# Residue replacements in a nanobody against a Cytophagales DUF3307 protein

The starting design was a 122-residue nanobody (VHH) modelled with all three CDR loops against its target, a DUF3307 domain-containing protein from Cytophagales.

Target sequence: MLQILLHLIGDYLLQNDWMAARKTELSREGWLACTVHSILYTLPFKFFFSLETCAIILVTHFLIDKFQLALYWIRLINWRKHSTNYGFSEKKPEWVAMWLFVIIDNSFHLIINYAAIVNFK

Starting nanobody: QVQLVESGGGLVQAGASLRLSCAASGSGLTQTNYTMGWYRQAPGKQRELVAAIDSALGDTNYADSVKGRFTISRDRAKNMVYLQMNSLKPEDTAVYYCNFYLLRPYSLTNSWGQGTQVTVSS

This is the structural model for those sequences.
Amino acid sequence: MLQILLHLIGDYLLQNDWMAARKTELSREGWLACTVHSILYTLPFKFFFSLETCAIILVTHFLIDKFQLALYWIRLINWRKHSTNYGFSEKKPEWVAMWLFVIIDNSFHLIINYAAIVNFK
Amino acid sequence: QVQLVESGGGLVQAGASLRLSCAASGSGLTQTNYTMGWYRQAPGKQRELVAAIDSALGDTNYADSVKGRFTISRDRAKNMVYLQMNSLKPEDTAVYYCNFYLLRPYSLTNSWGQGTQVTVSS
Repeated sequence: MLQILLHLIGDYLLQNDWMAARKTELSREGWLACTVHSILYTLPFKFFFSLETCAIILVTHFLIDKFQLALYWIRLINWRKHSTNYGFSEKKPEWVAMWLFVIIDNSFHLIINYAAIVNFK
Repeated sequence: QVQLVESGGGLVQAGASLRLSCAASGSGLTQTNYTMGWYRQAPGKQRELVAAIDSALGDTNYADSVKGRFTISRDRAKNMVYLQMNSLKPEDTAVYYCNFYLLRPYSLTNSWGQGTQVTVSS
């Protein structure tokens, strides 16, 4: 339960518009925004978990956010060879697809954080 | 913002070929994941996807009605997207729009060109 609260703090309470908007850019500022966000995201975990756990959380959060890896999971599970409508059916309303993408992204963060905590405390 | 300029439309006979070009410019081109492509709208019909290409891996999506006849490609250095249209049919007659679609929640998700007319006579 604690790791869920820490995720909410890091991803929602400690993320501003600049981080959210720019972290996916391949520009110098985009890399900076993703780095700053990932560090702030991980900071709440530092007070409760090992350095090894925090390193895994930092790196995996950075990679998933920077490259939007949830998109490629959605494509895989739907057997889709393209990214239109986030990899969902074109019949699915875009706002539904967008929210499902967000939920799936958060699910990957939570699962990975939990696995790191259980294995490395 | 991404700005899109289409070119290459025109009037051709059935069976001929055309190549559409789309020049993209703007700050959105540095995003990790977006699609570019072509939609078309014939008189009295809804706008439909023709072809799209992903920014990251270059994967393509084609409408069933154009598979095997149309090919989408890109030139990353010039930020250009091309639609090679072969074996054109009268039903391909439409205004063709270049599209940029950003795969990021809560942002401007779509940019459109002004369109280029393609007319295929029998």

All structures and outcomes here were computed, with each replacement's effect inferred from a predicted interface rather than measured. Numbering runs sequentially along each chain, not by an antibody scheme.

CDR1 followed the target loop from Thr24 to Leu26, and its Asn33 reached target Gln68, Leu71 and Tyr72. In CDR2, Asp54 and Asp59 formed salt bridges with target Arg75. CDR3 lay against a helix bearing target Glu94, Met98, Trp99, Phe101 and Val102. Each mutant was built from and compared with the incumbent, the best design up to that point.

## T30S and N33I

With T30S and N33I in CDR1, the mutant was predicted to bind far worse, and the starting design stayed. Thr30 had shared a backbone hydrogen bond with target Leu26, while Asn33 had bonded to target Phe67, Gln68 and Tyr72. Isoleucine's side chain cannot hydrogen-bond, a plausible cause, but no reliable pose emerged and the two replacements could not be separated.

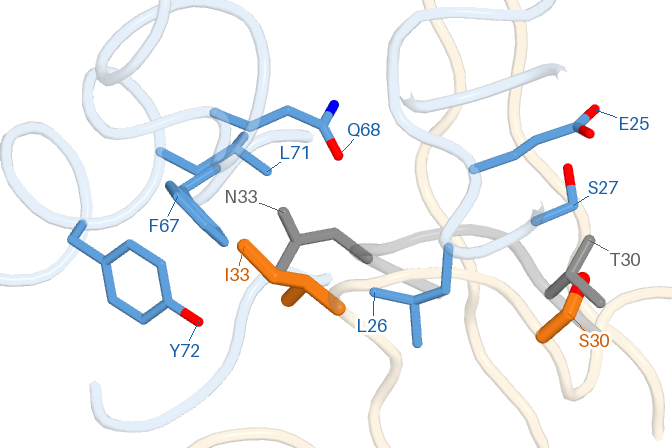
T30S and N33I near target Leu26, Gln68 and Tyr72, with old side chains gray, new ones orange and target residues blue. Each close-up shows one of several predicted models, with close polar atoms joined by dashes; the text goes by what most predictions agree on, which may be fewer bonds.

## N61F and P105I

The pair N61F and P105I was also predicted to bind much worse and was dropped. Asn61 in CDR2 had hydrogen-bonded to target Thr84, and Pro105 in CDR3 had rested against target Met98, Phe101 and Val102. Either larger side chain might have crowded its site, though the mutant's placement was too uncertain to tell.

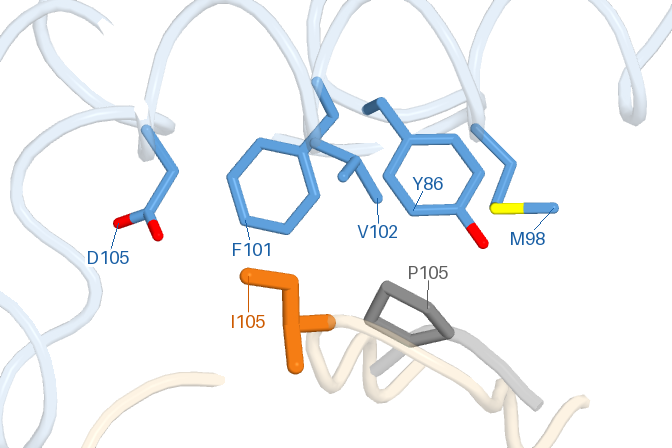
P105I beside target Met98, Phe101 and Val102.

## T35R and Y101F

Combining T35R and Y101F gave a mutant predicted to bind better, and it became the incumbent. Thr35 had simply leaned on target Ser83, whereas Arg35 hydrogen-bonded to the backbone of target Thr84 and formed a salt bridge with target Glu94. Binder Phe101 gave up the tyrosine's hydrogen bond to Glu94 but stayed against it, adding packing and a backbone bond with target Tyr86.

Arginine may have supplied a better partner for the carboxylate, although neither replacement was tested alone. Elsewhere, binder Asn33 gained a bond to target Arg75, and binder Thr32 lost its bonds to target Thr24.

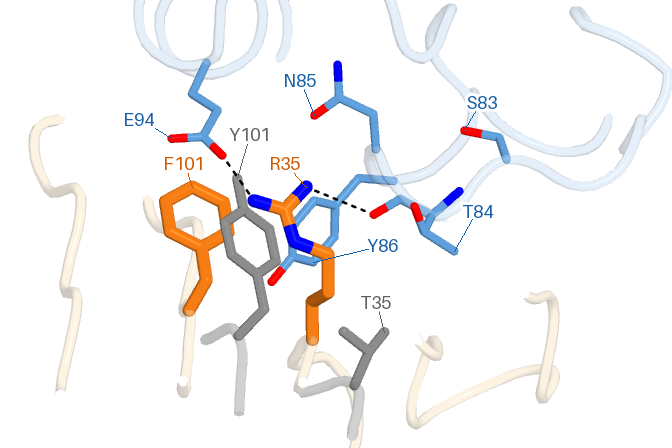
T35R and Y101F among target Ser83, Thr84, Tyr86 and Glu94.

## N61D

On its own, N61D was predicted to bind far worse and was rejected. In the incumbent, Asn61 lay against target Thr84 and Glu90. Aspartate is almost the same shape but negatively charged, so repulsion from Glu90 is a reasonable inference, though there was no dependable pose to check.

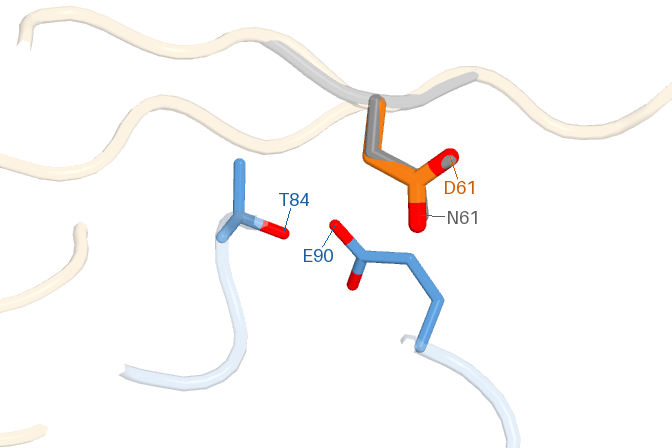
N61D laid onto the earlier design's pose, with target Thr84 and Glu90.

## L103M and Y106I

Two CDR3 replacements, L103M and Y106I, left the mutant predicted to bind far worse, and neither was kept. Leu103 had nestled among target Tyr86, Ala97, Met98 and Phe101. Tyr106 had hydrogen-bonded to target Tyr12 and covered target Trp99 and Val102. The mutant could not be placed with confidence, so merely keeping both positions hydrophobic was apparently insufficient.

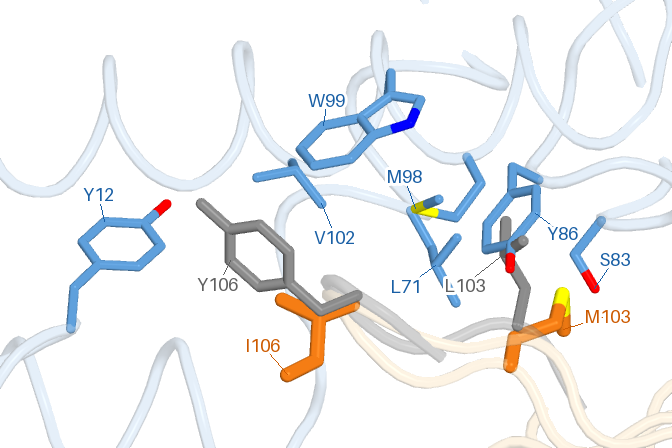
L103M and Y106I with target Tyr12, Tyr86, Met98, Trp99 and Val102.

## Y34M and N61Y

The mutant carrying Y34M and N61Y was predicted to bind much worse and was discarded. Tyr34 in CDR1 had only grazed target Tyr86, though it may have supported the nanobody's own loop. Tyr61 might have been too bulky beside target Thr84 and Glu90. With no trustworthy pose, both explanations remained guesses.

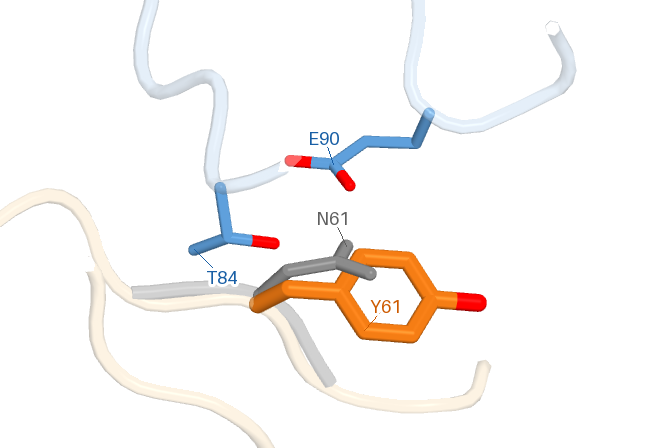
N61Y laid onto the earlier design's pose, near target Thr84 and Glu90.

## D54S and L103V

Together, D54S and L103V were predicted to bind far worse, leaving the incumbent in place. Serine removed the charge that had paired with target Arg75, and valine shortened the side chain lying against target Tyr86 and Met98. Either could have mattered, and the model settled on no clear arrangement.

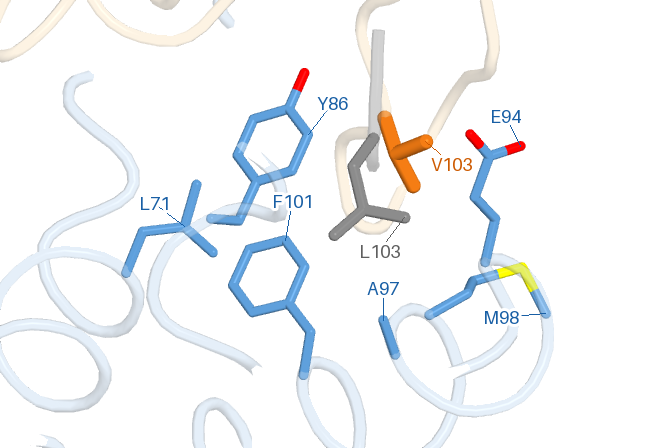
L103V laid onto the earlier design's pose, among target Tyr86, Met98 and Phe101.

## A52F and L57N

In CDR2, A52F with L57N was predicted to bind far worse and went no further. Ala52 had sat against target Thr84, perhaps leaving little room for a ring. Leu57 had lain along target Arg75, a nonpolar contact for which asparagine is less suited. No convincing pose was available to distinguish the effects.

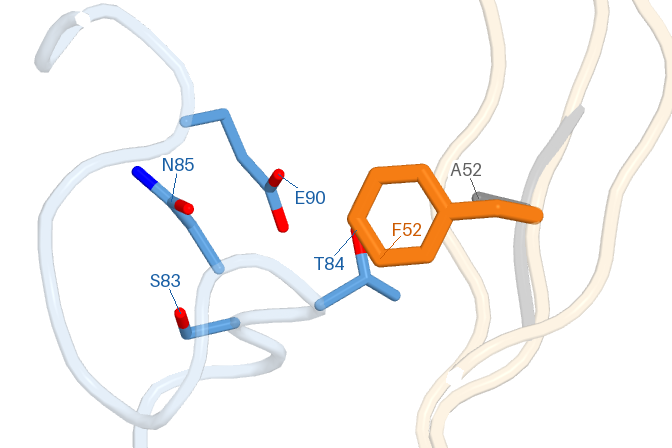
A52F laid onto the earlier design's pose, near target Thr84 and Glu90.

## Y106R

The single replacement Y106R was predicted to bind much worse, so tyrosine stayed. The pose shifted, and in place of the ring's contacts with target Tyr12, Trp99 and Val102, Arg106 bonded to the backbone of target Gln15 and Asn16 and formed a salt bridge with target Asp17. These exchanges suggest that new polar contacts could not repay the loss of a well-seated aromatic side chain.

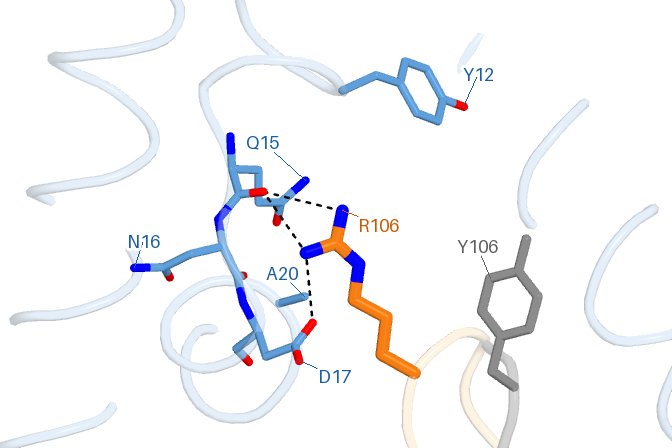
Y106R with the old binder laid onto the new pose, showing target Tyr12, Gln15, Asn16 and Asp17.

## T30N and T109K

With T30N and T109K, the mutant was predicted to bind better and took over as the incumbent. Thr30 had hydrogen-bonded to the backbone of target Leu26, while Asn30 made a backbone-to-backbone bond there and kept the packing. Position 109 in CDR3 had no consistent target contact before or after. CDR2 gained contacts with target Tyr72 and Ser83 while losing one with His82, but these changes did not reveal which replacement helped.

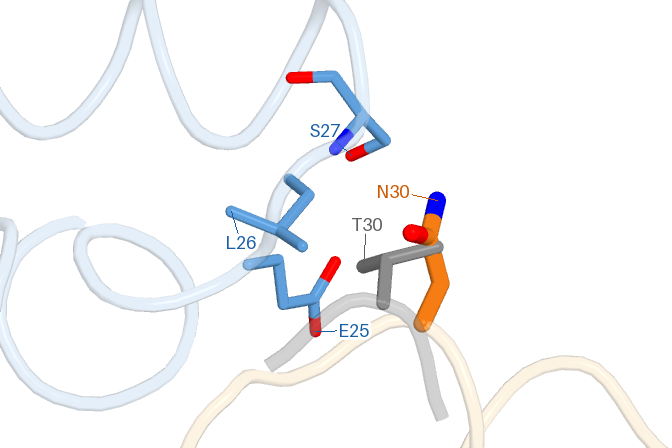
T30N alongside target Glu25, Leu26 and Ser27.

## L57G

The L57G mutant was predicted to bind far worse and was set aside. Leu57 had touched target Tyr72, Arg75 and Arg80, whereas glycine made no lasting contact. The salt bridges from binder Asp54 to target Arg75 and binder Asp59 to target Arg80 also disappeared. Leucine probably both covered the arginines' nonpolar stems and steadied the loop that presented the aspartates.

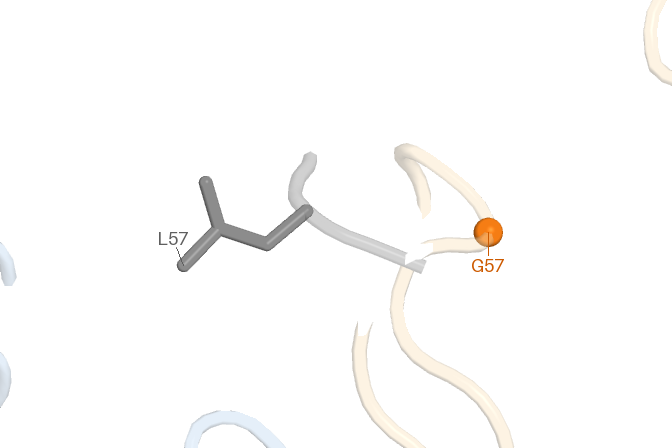
L57G with the old binder laid onto the new pose, where no target residue is close enough to be drawn.

## L103V

Tested alone, L103V was predicted to bind far worse, and leucine was retained. Valine kept both the backbone bond to target Gln68 and the contact with target Tyr86. Elsewhere, binder Asp54 lost touch with target Ser83, and binder Leu108 with target Glu94. The local contacts did not explain so large a drop, although branching next to the backbone may have disturbed CDR3.

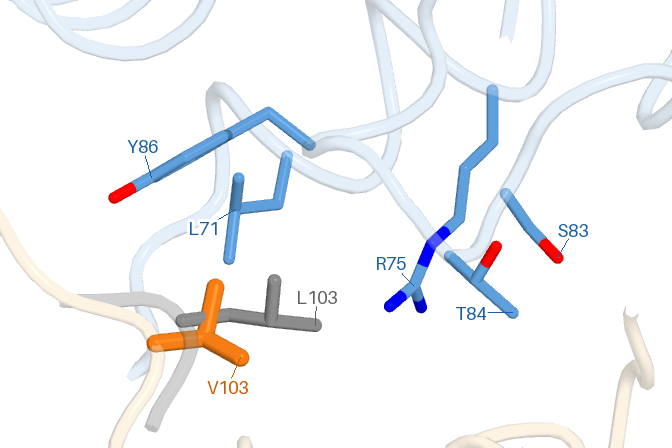
L103V near target Leu71, Thr84 and Tyr86.

## L103I and S107N

The combination of L103I and S107N was predicted to bind worse and was not adopted. Ile103 preserved leucine's contacts and also reached target Leu71, while position 107 still only brushed target Tyr86 and Met98. However, binder Asn33 lost its bond to target Arg75, and CDR2 lost some packing. Isoleucine branches as valine does and may have fitted awkwardly, but S107N could have contributed.

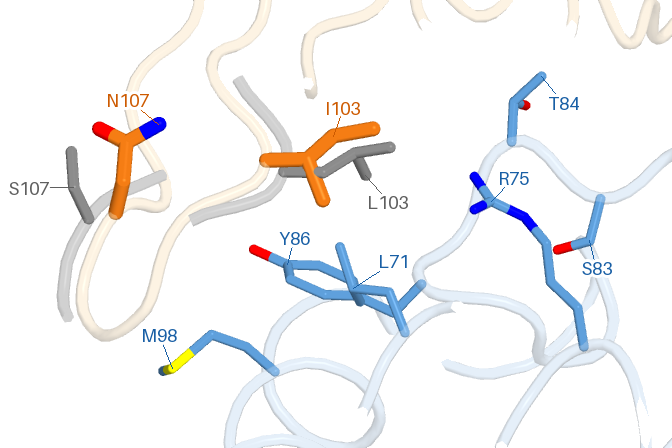
L103I and S107N with target Leu71, Tyr86 and Met98.

## N33G

After N33G, the nanobody was predicted to bind much worse, and the incumbent stood. Asn33 had hydrogen-bonded to target Gln68 and Arg75 while resting on target Leu71. Without that side chain, no reliable pose was found. Since glycine and isoleucine both lack the amide, its hydrogen bonding was probably important.

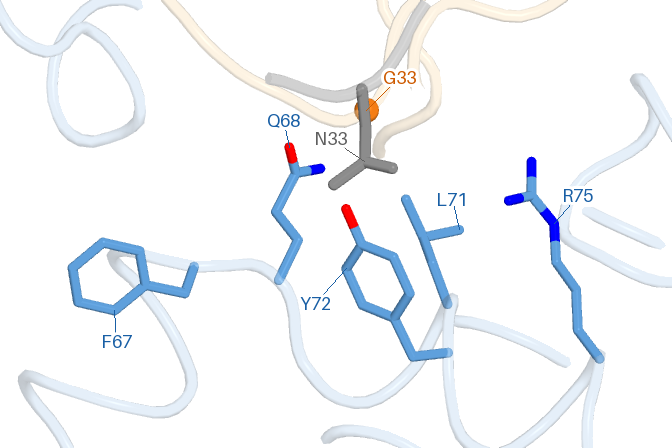
N33G facing target Gln68, Leu71, Tyr72 and Arg75.

## P105A

The P105A mutant was predicted to bind better and became the incumbent. Pro105 had pressed against target Phe101, whereas alanine only skimmed target Met98, Phe101 and Val102. Added contact therefore did not explain the gain. A smaller, less constrained residue may have let CDR3 settle more comfortably, which would also fit the earlier mutant containing the bulkier isoleucine.

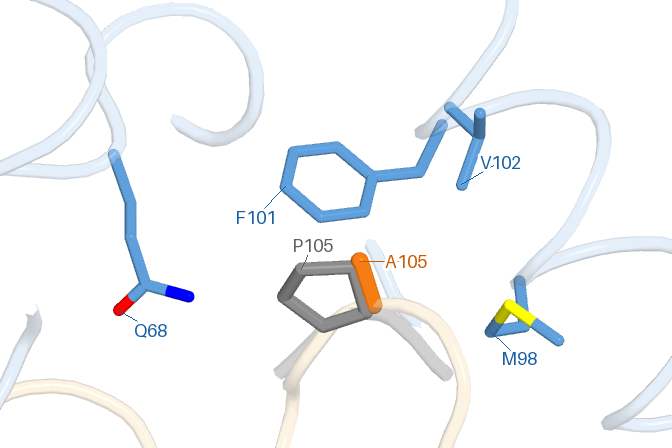
P105A beside target Met98, Phe101 and Val102.

## L57Q and L103W

Pairing L57Q with L103W produced a mutant predicted to bind far worse, and both were dropped. Gln57 lost leucine's contact with target Arg80 and only grazed target Arg75 and Lys81. Trp103 kept the old contacts and spread onto target Leu71 and Thr84, but binder Asn33 lost its bonds to target Gln68 and Arg75. The large ring may have displaced that network, though its effect was not isolated.

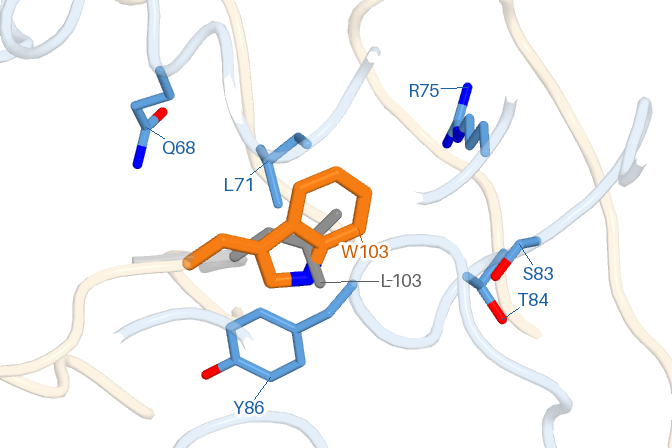
L103W among target Gln68, Leu71, Thr84 and Tyr86.

## L57F

With L57F, the nanobody was predicted to bind worse, so leucine remained. The ring lay against target Tyr72 and Arg75 instead of Arg80. Binder Asp59 and Asn61 gained hydrogen bonds, but binder Arg104 lost its backbone bond to target Tyr86. Hydrophobic bulk alone was apparently not enough to reproduce leucine's fit.

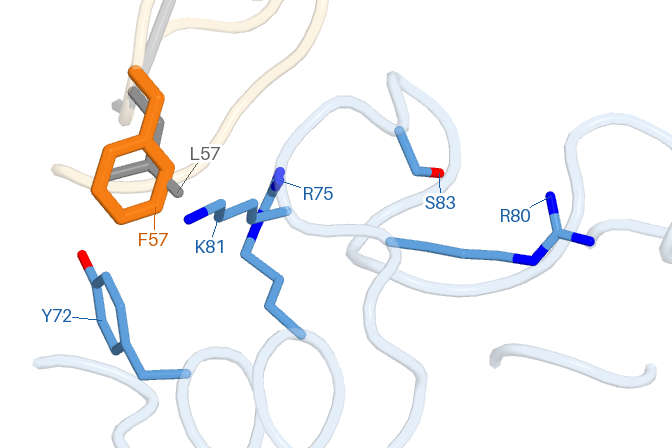
L57F near target Tyr72, Arg75 and Arg80.

## The final design and what the target favors

The best design carried T30N, T35R, Y101F, P105A and T109K. It was predicted to bind far better than the start, with a confidently modelled interface.

Final nanobody: QVQLVESGGGLVQAGASLRLSCAASGSGLNQTNYRMGWYRQAPGKQRELVAAIDSALGDTNYADSVKGRFTISRDRAKNMVYLQMNSLKPEDTAVYYCNFFLLRAYSLKNSWGQGTQVTVSS

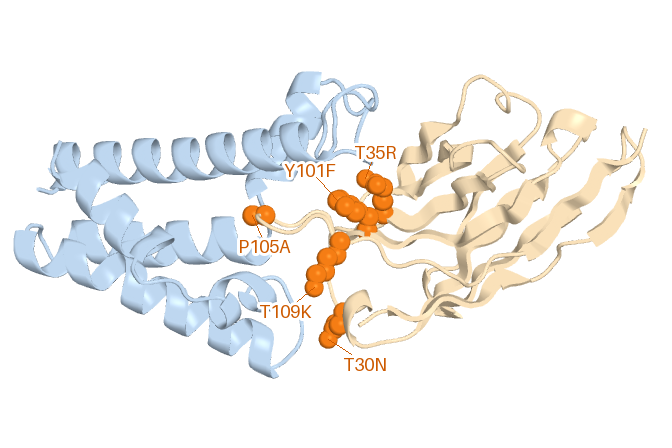
The whole final complex, with the target pale blue, the binder pale orange and side chains that differ from the start as orange spheres.

In CDR1, the predictions favored a small hydrogen-bonding side chain, Asn33, facing target Gln68, Tyr72 and Arg75. They also favored Arg35 together with binder Phe101 around target Glu94 and Tyr86. Asn30, which followed the backbone of target Leu26, helped only as part of a pair with Lys109, so its own share was unknown.

In CDR2, the favored arrangement set Asp54 and Asp59 opposite target Arg75 and Arg80, with a medium-sized aliphatic residue, Leu57, between them and neutral Asn61 beside target Glu90. In CDR3, it placed leucine at 103 against target Tyr86, small alanine at 105, and tyrosine at 106 against target Tyr12, Trp99 and Val102.

The clearest things to avoid, each disfavored as a single replacement, were glycine at binder position 33 or 57, phenylalanine at 57, a negative charge at 61, valine at 103 and arginine at 106. Overall, the predictions favored matched charges and side chains of the right shape over added bulk or extra contacts.